The target was a carboxypeptidase regulatory-like domain-containing protein from Hyphomicrobiales.

Target sequence: MSDERILHHGRVTDRHGAGVGNALVYVVQGTASTPEIAVKCDAAGHFRLALPPGHFRIEARSMAGAIGATEFEASRDDERIAIILDE

Starting antibody Fv, with heavy (HC) and light (LC) chains each numbered sequentially: VH: QVQLQQSGPRLVRPSQTLSLTCAISGDSVSNSNSYWSWIRQSPSRGLEWLGRTSYSRGWRNKYAVSVESRITVNPDTSRNQFTLQLNSVTPEDTALYYCARSYGRTILRAYFDYWGQGTLVTVSS VL: QSALTQPASVSGSPGQSITISCTGTSSDDVIIELVHWYQQHPDKAPKVLLYEVNKRPSGVSSRFSGSKSGNTASLTISGLQAEDQADYHCQSILLNYRLVFGGGTKLTVL

Predicted structure:
């Protein structure tokens, strides 16, 4: 089975829907192996993450220390990853 | 209570391979929440992380760029230990070598909570 | 050279407060919010003081506190005591999951 990774776009926002710039995004667990790397969001909270097909828990952390996570089902389709920080 | 016991030679000649062993008690080298590192310390460079091994859906290794071409860190589940191999050593590799554990669900949130006793290795002709 | 820069030494008198800085270089992918601090007495392995900038493990005195601003993390020791004389190391992780230590700071208690 191919371990091909597809870029998935996403955004990190706070509880009010505002993008959180420079947030750190990384995979915590999943059904497939992913590279050991973290990415930083742009100023508006946008990021891209390369994932193989599978189920992944993805966590984000703001520069201020706020954390959020989402469960994401990665497929061949480019579905958006949405992560909301808990404060 | 986790304990890390180091062993290995204290003198190595230039161009040879430095090999050290870190025996683990109180944890398993294959514990998926544990990360097993080698760190060295010298007066000129301070503490220097060299590399680690960990188990997550298979064994994973990560090495410092400065030694990446010369280093191997190997787990041994049957003896519950991990080893350092550093090839082609020079006097610049003379240092106090530590093994250490960091613990957590992700390496990003782990800090070094247990250290071996240290092994002073001299590389000299 | 390290991706984390510390002063080589600092000093203070008993009862004073001192601060040790740990600054990431602008060209490196240091994650400053994940800086940890270690204390090392002579002939001993380092021992963690703070993790993730300002979190204190059980058993570490509240005299040790941490903060960050921009690309600099800081360790503050209040109520300086003789036993605080030691080496202090900051450590972080890069975006590629490699670890890095600062050069270390020797604290002298006068």
């Amino acid at each position: 089975m191919s371990d091909e990774r597809i870029l998935h776009h996403g955004r990190v926002t706070d509880r009010h829907g505002a993008g959180v710039g420079n947030a750190l995004v990384y995979v915590v667990q999943g059904t497939a192996s992913t590279p050991e790397i973290a990415v930083k969001c742009d100023a508006a909270g946008h990021f891209r993450l390369a994932l193989p097909p599978g189920h992944f828990r993805i966590e984000a952390r703001s520069m201020a220390g706020a954390i959020g996570a989402t469960e994401f089902e990665a497929s061949r389709d480019d579905e958006r990853i949405a992560i909301i920080l808990d404060e | 209570q986790v304990q890390l016991q180091q062993s290995g030679p204290r003198l190595v000649r230039p161009s040879q391979t430095l090999s050290l062993t870190c025996a683990i008690s109180g944890d398993s080298v294959s514990n998926s929440n544990s990360y097993w590192s080698w760190i060295r310390q010298s007066p000129s460079r301070g503490l220097e992380w060299l590399g680690r091994t960990s188990y997550s859906r298979g064994w994973r290794n990560k090495y410092a760029v400065s030694v990446e071409s010369r280093i191997t860190v190997n787990p041994d589940t049957s003896r519950n230990q991990f080893t350092l191999q550093l090839n082609s050593v020079t006097p610049e590799d003379t240092a106090l070598y530590y093994c250490a554990r960091s613990y957590g669900r992700t390496i990003l949130r782990a800090y070094f909570d247990y250290w071996g006793q240290g092994t002073l290795v001299t590389v000299s002709s | 050279q390290s991706a984390l820069t510390q002063p080589a030494s600092v000093s203070g008198s008993p009862g004073q407060s001192i601060t040790i800085s740990c600054t990431g270089t602008s060209s490196d992918d240091v994650i400053i919010e994940l800086v940890h601090w270690y204390q090392q007495h002579p002939d001993k392995a380092p021992k963690v003081l703070l993790y993730e900038v300002n979190k204190r493990p059980s058993g570490v005195s509240s005299r040790f506190s941490g903060s960050k601003s921009g690309n600099t993390a800081s360790l503050t020791i209040s109520g300086l005591q003789a036993e605080d004389q030691a080496d202090y190391h900051c450590q972080s992780i890069l975006l590629n999951y490699r670890l890095v230590f600062g050069g270390g700071t020797k604290l002298t208690v006068l």

All structures and binding outcomes below were computed rather than measured.

## Mutant 1: HC position 108

With HC Leu108Tyr engineered into the binder, the target was predicted to find it a much looser partner. The original leucine, in CDR-H3, lay against target Tyr26, whereas the mutant could not be placed reliably on the target. A larger, more polar side chain may have been hard to accommodate there. The starting design remained the baseline.

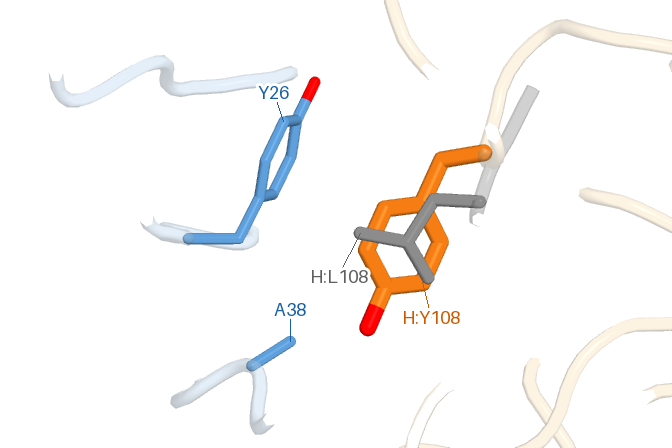
HC Leu108Tyr beside target Tyr26 and Ala38, with the old side chain in gray, the new one in orange and target residues in blue. The close-ups each come from a single predicted structure, whose polar contacts are dashed; the text goes by what most predictions agree on, which may be fewer bonds.

## Mutant 2: HC position 57

The HC Arg57Phe variant was expected to bind far more strongly. In CDR-H2, arginine had touched target Thr31 and hydrogen-bonded to its backbone. Phenylalanine gave up that bond but lay along target Gly30, Thr31, Ala32 and Ser33, whose small side chains probably left room for a flat ring. Elsewhere, HC Lys62 gained a salt bridge to target Glu36, and HC Arg105 a hydrogen bond to target Gln29. This mutant became the baseline.

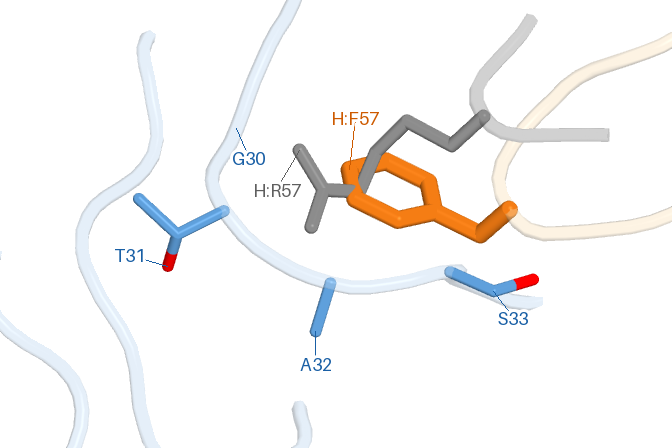
HC Arg57Phe with target Gly30, Thr31, Ala32 and Ser33.

## Mutant 3: HC positions 54 and 107

Checked in silico, HC Ser54Tyr + HC Ile107Pro looked like an upgrade. The serine in CDR-H2 had made no consistent contact, but the longer tyrosine rested against target Glu36 and hydrogen-bonded to it. HC position 107 had no stable contact as either residue, although its neighbors HC Leu108 and Arg109 gained packing with target Ala38 and Tyr26, respectively. Proline may have shaped CDR-H3, but the two contributions could not be separated. Both mutations were carried forward.

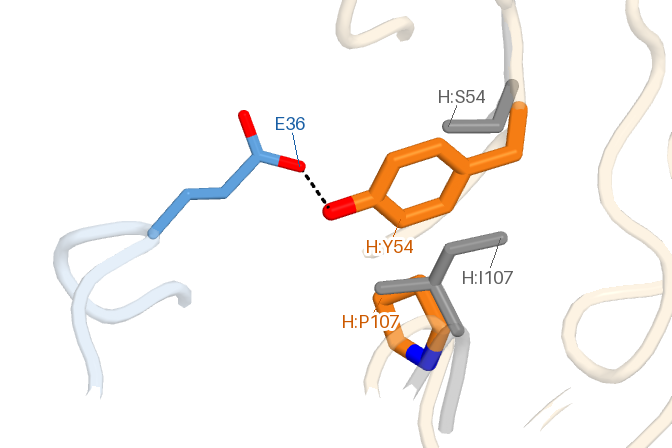
HC Ser54Tyr + HC Ile107Pro with target Glu36.

## Mutant 4: HC position 57 and LC position 33

Introducing HC Phe57Arg + LC Glu33Leu gave the target a looser predicted partner. The restored arginine hydrogen-bonded to the backbone of target Gly30 but covered only Thr31 and Ala32. In CDR-L1, glutamate had formed a salt bridge with target Lys40 and leaned on target Arg61, while the uncharged leucine touched target Met63 instead. Either exchange could have been costly, and neither was kept.

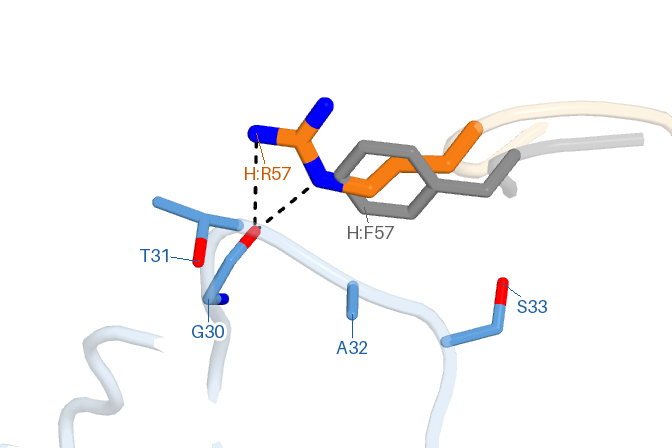
HC Phe57Arg alongside target Gly30 through Ser33.

## Mutant 5: LC position 54

The LC Asn54Ser variant was predicted to bind about as strongly as the baseline. Neither side chain at this CDR-L2 position engaged the target consistently, so exchanging one small polar residue for another presumably mattered little. Asparagine was retained.

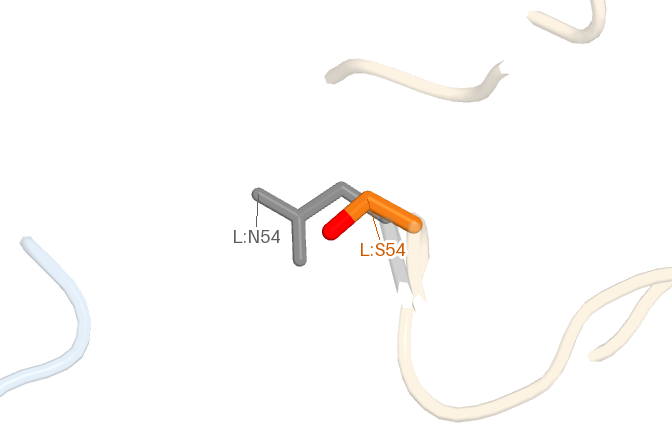
LC Asn54Ser, with no target residue near enough to be drawn.

## Mutant 6: HC position 54 and LC position 52

In the computed comparison, HC Tyr54Lys + LC Glu52Gln looked like a major downgrade. Lysine lost the tyrosine's hydrogen bond and packing with target Glu36 and, despite its complementary charge, found no lasting contact. In CDR-L2, glutamine reduced a salt bridge with target Arg61 to a hydrogen bond. HC Phe57 also left target Gly30, and HC Arg60 lost its bond to the backbone of target Thr34. The baseline was unchanged.

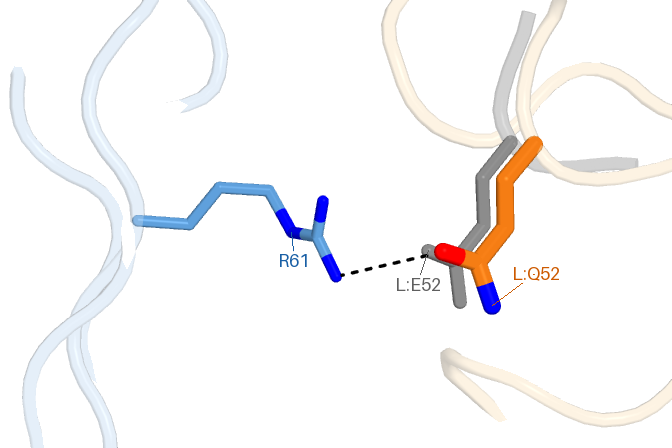
LC Glu52Gln with target Arg61.

## Mutant 7: HC positions 105 and 108

Once HC Arg105Leu + HC Leu108Phe was built in, the binder was modelled as a far looser partner. HC Arg105 had rested on target Val28, but its replacement held no regular contact. HC Phe108 met target Tyr26 and Val28, where leucine had met Tyr26 and Ala38. The binder shifted on the target, and HC Phe57 and Arg60 lost their packing with target Gly30 and Glu36, respectively. Extra bulk at HC position 108 was again a plausible cause, though not isolated here. Both mutations were discarded.

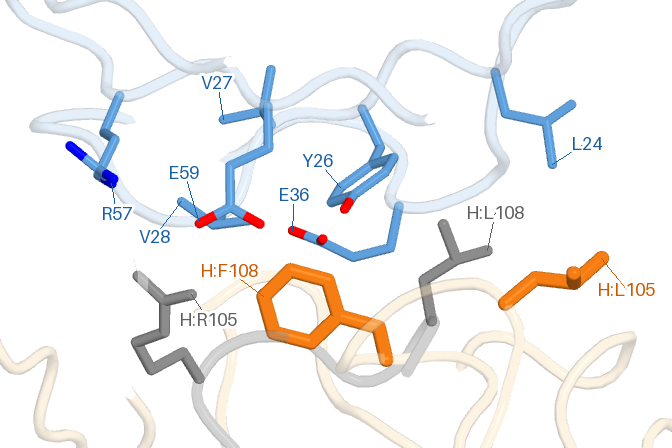
HC Arg105Leu + HC Leu108Phe among target residues including Tyr26, Val28 and Glu59.

## Mutant 8: HC position 108 and LC position 97

The HC Leu108Ile + LC Tyr97Leu variant was expected to bind much less strongly. Isoleucine kept target Tyr26, and the new leucine in CDR-L3 kept target Glu36 and Ile37, but both positions lost target Ala38. LC Leu95 gained a contact with target Lys40. The result suggested that shape and reach mattered beyond hydrophobicity at one or both sites. The baseline stood.

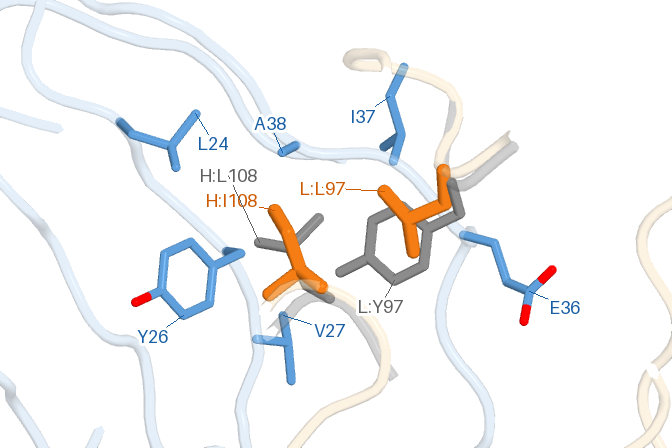
HC Leu108Ile + LC Tyr97Leu near target Tyr26, Glu36, Ile37 and Ala38.

## Mutant 9: HC position 52 and LC position 52

Examined in silico, HC Arg52Phe + LC Glu52Tyr appeared to be a severe downgrade. In the baseline, these residues formed salt bridges with target Glu36 and Arg61, respectively, which neutral aromatic side chains could not reproduce. The mutant yielded no trustworthy binding arrangement, so lost charge pairing was only an inferred cause. Neither mutation was adopted.

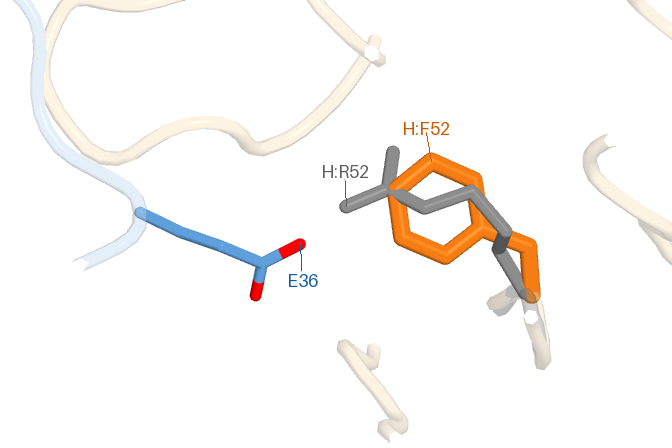
HC Arg52Phe with target Glu36, overlaid on the baseline's pose.

## Mutant 10: HC position 106 and LC position 31

With HC Thr106Val + LC Ile31Met in place, the target was predicted to find the binder a much looser partner. Valine settled against target Val28, where threonine had only grazed Val27 and Val28. Methionine preserved the isoleucine's contact with target Leu24 and added Ala38. However, HC Lys62 lost its salt bridge to target Glu36, and HC Arg105 its packing with target Val28. These indirect losses may have outweighed the local gains, and the baseline was retained.

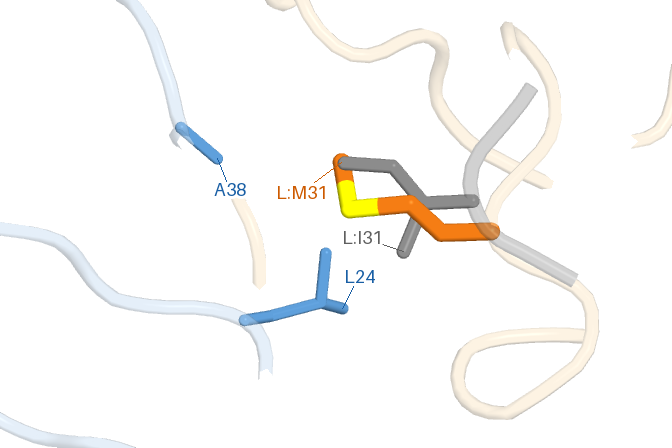
LC Ile31Met with target Leu24 and Ala38.

## Mutant 11: HC position 32 and LC position 95

The HC Ser32Glu + LC Leu95Phe variant was computed to bind far less strongly. HC position 32, in CDR-H1, had no persistent contact before or after. Phenylalanine preserved the leucine's packing and backbone-to-backbone hydrogen bond with target Ala38 and also reached target Leu24 and Lys40. Meanwhile, LC Glu33 lost its salt bridge to that lysine. The ring may have disturbed the pairing, although the contacts did not clearly explain so large a decline. The mutant was set aside.

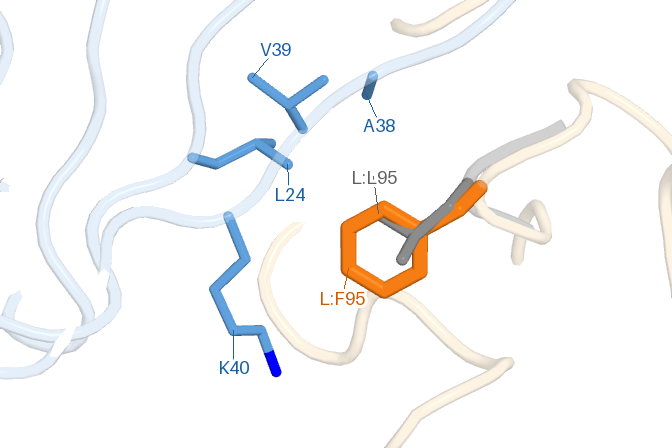
LC Leu95Phe with target Leu24, Ala38, Val39 and Lys40.

## Mutant 12: HC position 109 and LC position 94

By computation, HC Arg109Thr + LC Leu94Thr looked like an upgrade. The CDR-H3 arginine had formed a salt bridge with target Glu59 but also sat near the positive target Arg61. Threonine gave up the bridge and removed the likely repulsion while still touching target Tyr26. LC position 94 had no stable contact in either form, and LC Leu34 gained one with target Leu24. Charge relief was a reasonable explanation, but neither mutation was tested alone. Both entered the baseline.

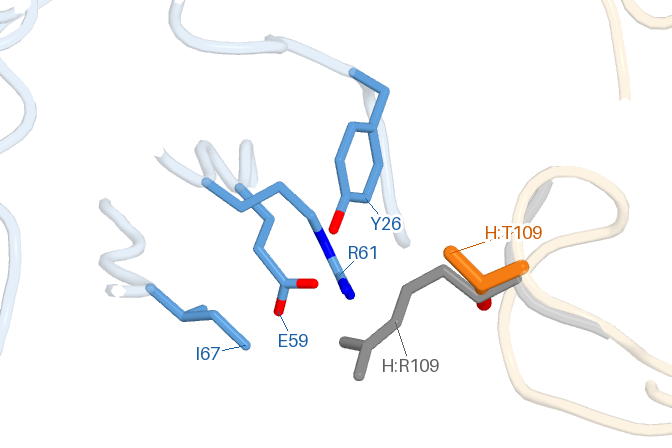
HC Arg109Thr with target Tyr26, Glu59, Arg61 and Ile67.

## Mutant 13: LC positions 31 and 33

Engineering in LC Ile31Trp + LC Glu33Asp produced a far looser predicted partner. Tryptophan stayed on target Leu24 and extended to Lys40. Aspartate lost the glutamate's salt bridge to that lysine and merely brushed target Ser62, Met63 and Gly65. HC Thr109 and LC Leu34 also parted from target Tyr26 and Leu24, respectively. The shorter acid may have lacked reach, or the large ring may have crowded the site. Neither was kept.

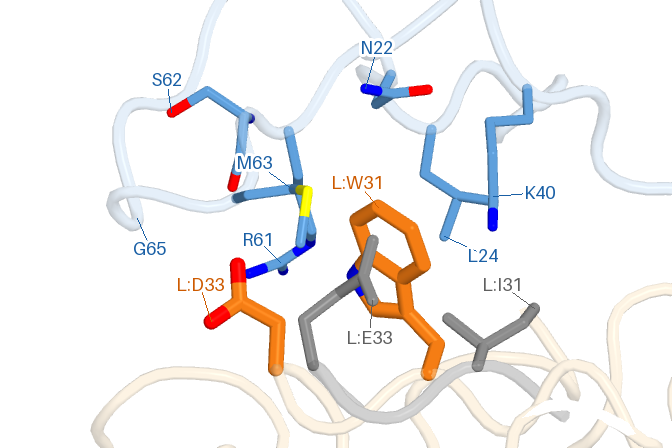
LC Ile31Trp + LC Glu33Asp among target residues including Leu24, Lys40, Ser62, Met63 and Gly65.

## Mutant 14: HC position 57 and LC position 97

The HC Phe57Arg + LC Tyr97Asn variant was expected to bind much less strongly. Arginine bonded to the backbone of target Gly30 but packed against only Thr31. Asparagine held target Ile37 while losing Glu36 and Ala38. HC Arg52 and Tyr54 also lost their interactions with target Glu36, suggesting that the residues around this acid depended on one another. The baseline was left as it was.

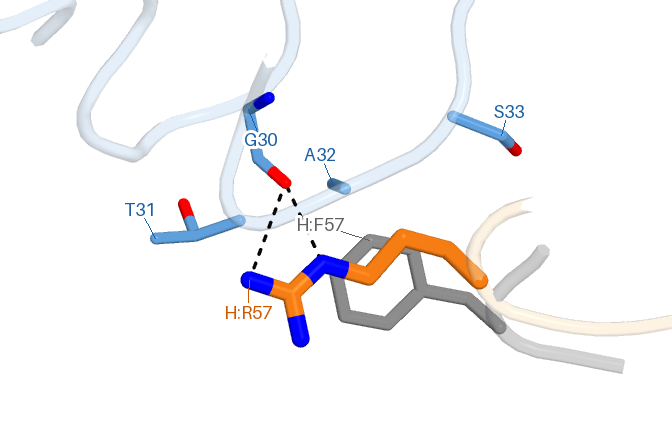
HC Phe57Arg with target Gly30, Thr31, Ala32 and Ser33.

## Mutant 15: LC position 97

Checked in silico, LC Tyr97His looked like a downgrade. Histidine touched target Glu36, Ile37 and Ala38 just as tyrosine had, although HC Thr109 lost target Tyr26. The smaller, more polar ring may have filled the site less well, but its own contacts did not explain the difference. Tyrosine was retained.

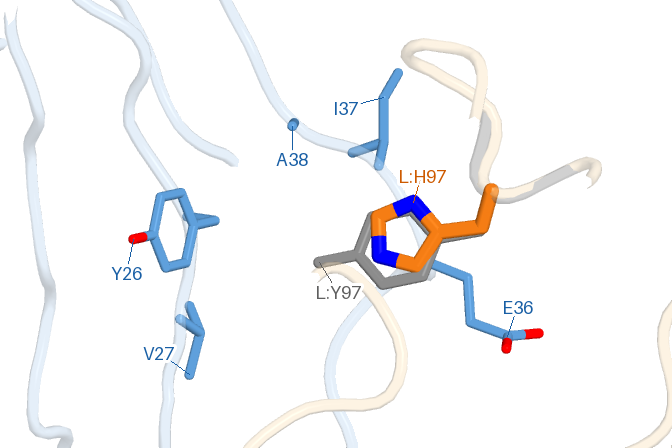
LC Tyr97His with target Tyr26, Val27, Glu36, Ile37 and Ala38.

## What the predictions favored

Mutant 12 was the best design overall, with a confidently modelled interface and far better predicted binding than the start. It carried HC Ser54Tyr + HC Arg57Phe + HC Ile107Pro + HC Arg109Thr + LC Leu94Thr.

Final sequence: VH: QVQLQQSGPRLVRPSQTLSLTCAISGDSVSNSNSYWSWIRQSPSRGLEWLGRTYYSFGWRNKYAVSVESRITVNPDTSRNQFTLQLNSVTPEDTALYYCARSYGRTPLTAYFDYWGQGTLVTVSS VL: QSALTQPASVSGSPGQSITISCTGTSSDDVIIELVHWYQQHPDKAPKVLLYEVNKRPSGVSSRFSGSKSGNTASLTISGLQAEDQADYHCQSITLNYRLVFGGGTKLTVL

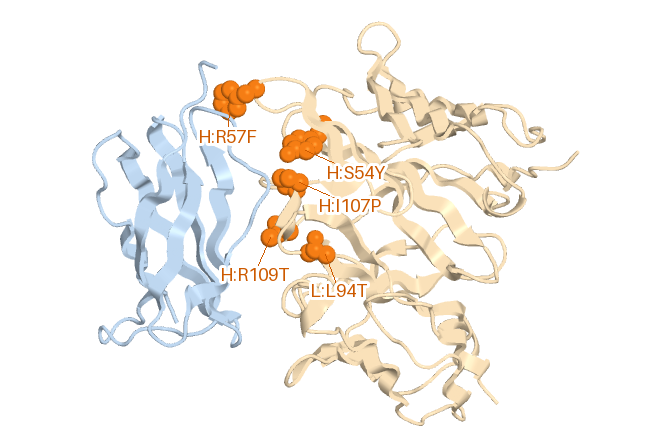
The whole final complex, with the target in pale blue, the binder in pale orange and side chains that differ from the start as orange spheres.

The predictions favored aromatic rings at two sites: HC Phe57 along target Gly30 to Ser33, and LC Tyr97 across target Glu36 to Ala38. Single mutations supported both, as well as leucine at HC position 108 against target Tyr26. Paired mutations suggested keeping moderate aliphatic side chains at LC Ile31 and Leu95, facing target Leu24 and Ala38.

Around this packing, the preferred designs matched the target's charges. HC Arg52 and Lys62 formed salt bridges with target Glu36, HC Tyr54 hydrogen-bonded to it, and HC Arg60 lay against it. LC Glu33 and Glu52 paired with target Lys40 and Arg61, while the small, neutral HC Thr109 avoided placing another positive charge near the latter.

The changes to avoid, by these predictions, were removing those charge partners, shrinking LC Tyr97, and enlarging HC Leu108 or, less certainly, LC Ile31 and Leu95. Several mutants with added local packing were predicted to bind worse, often with a salt bridge lost elsewhere.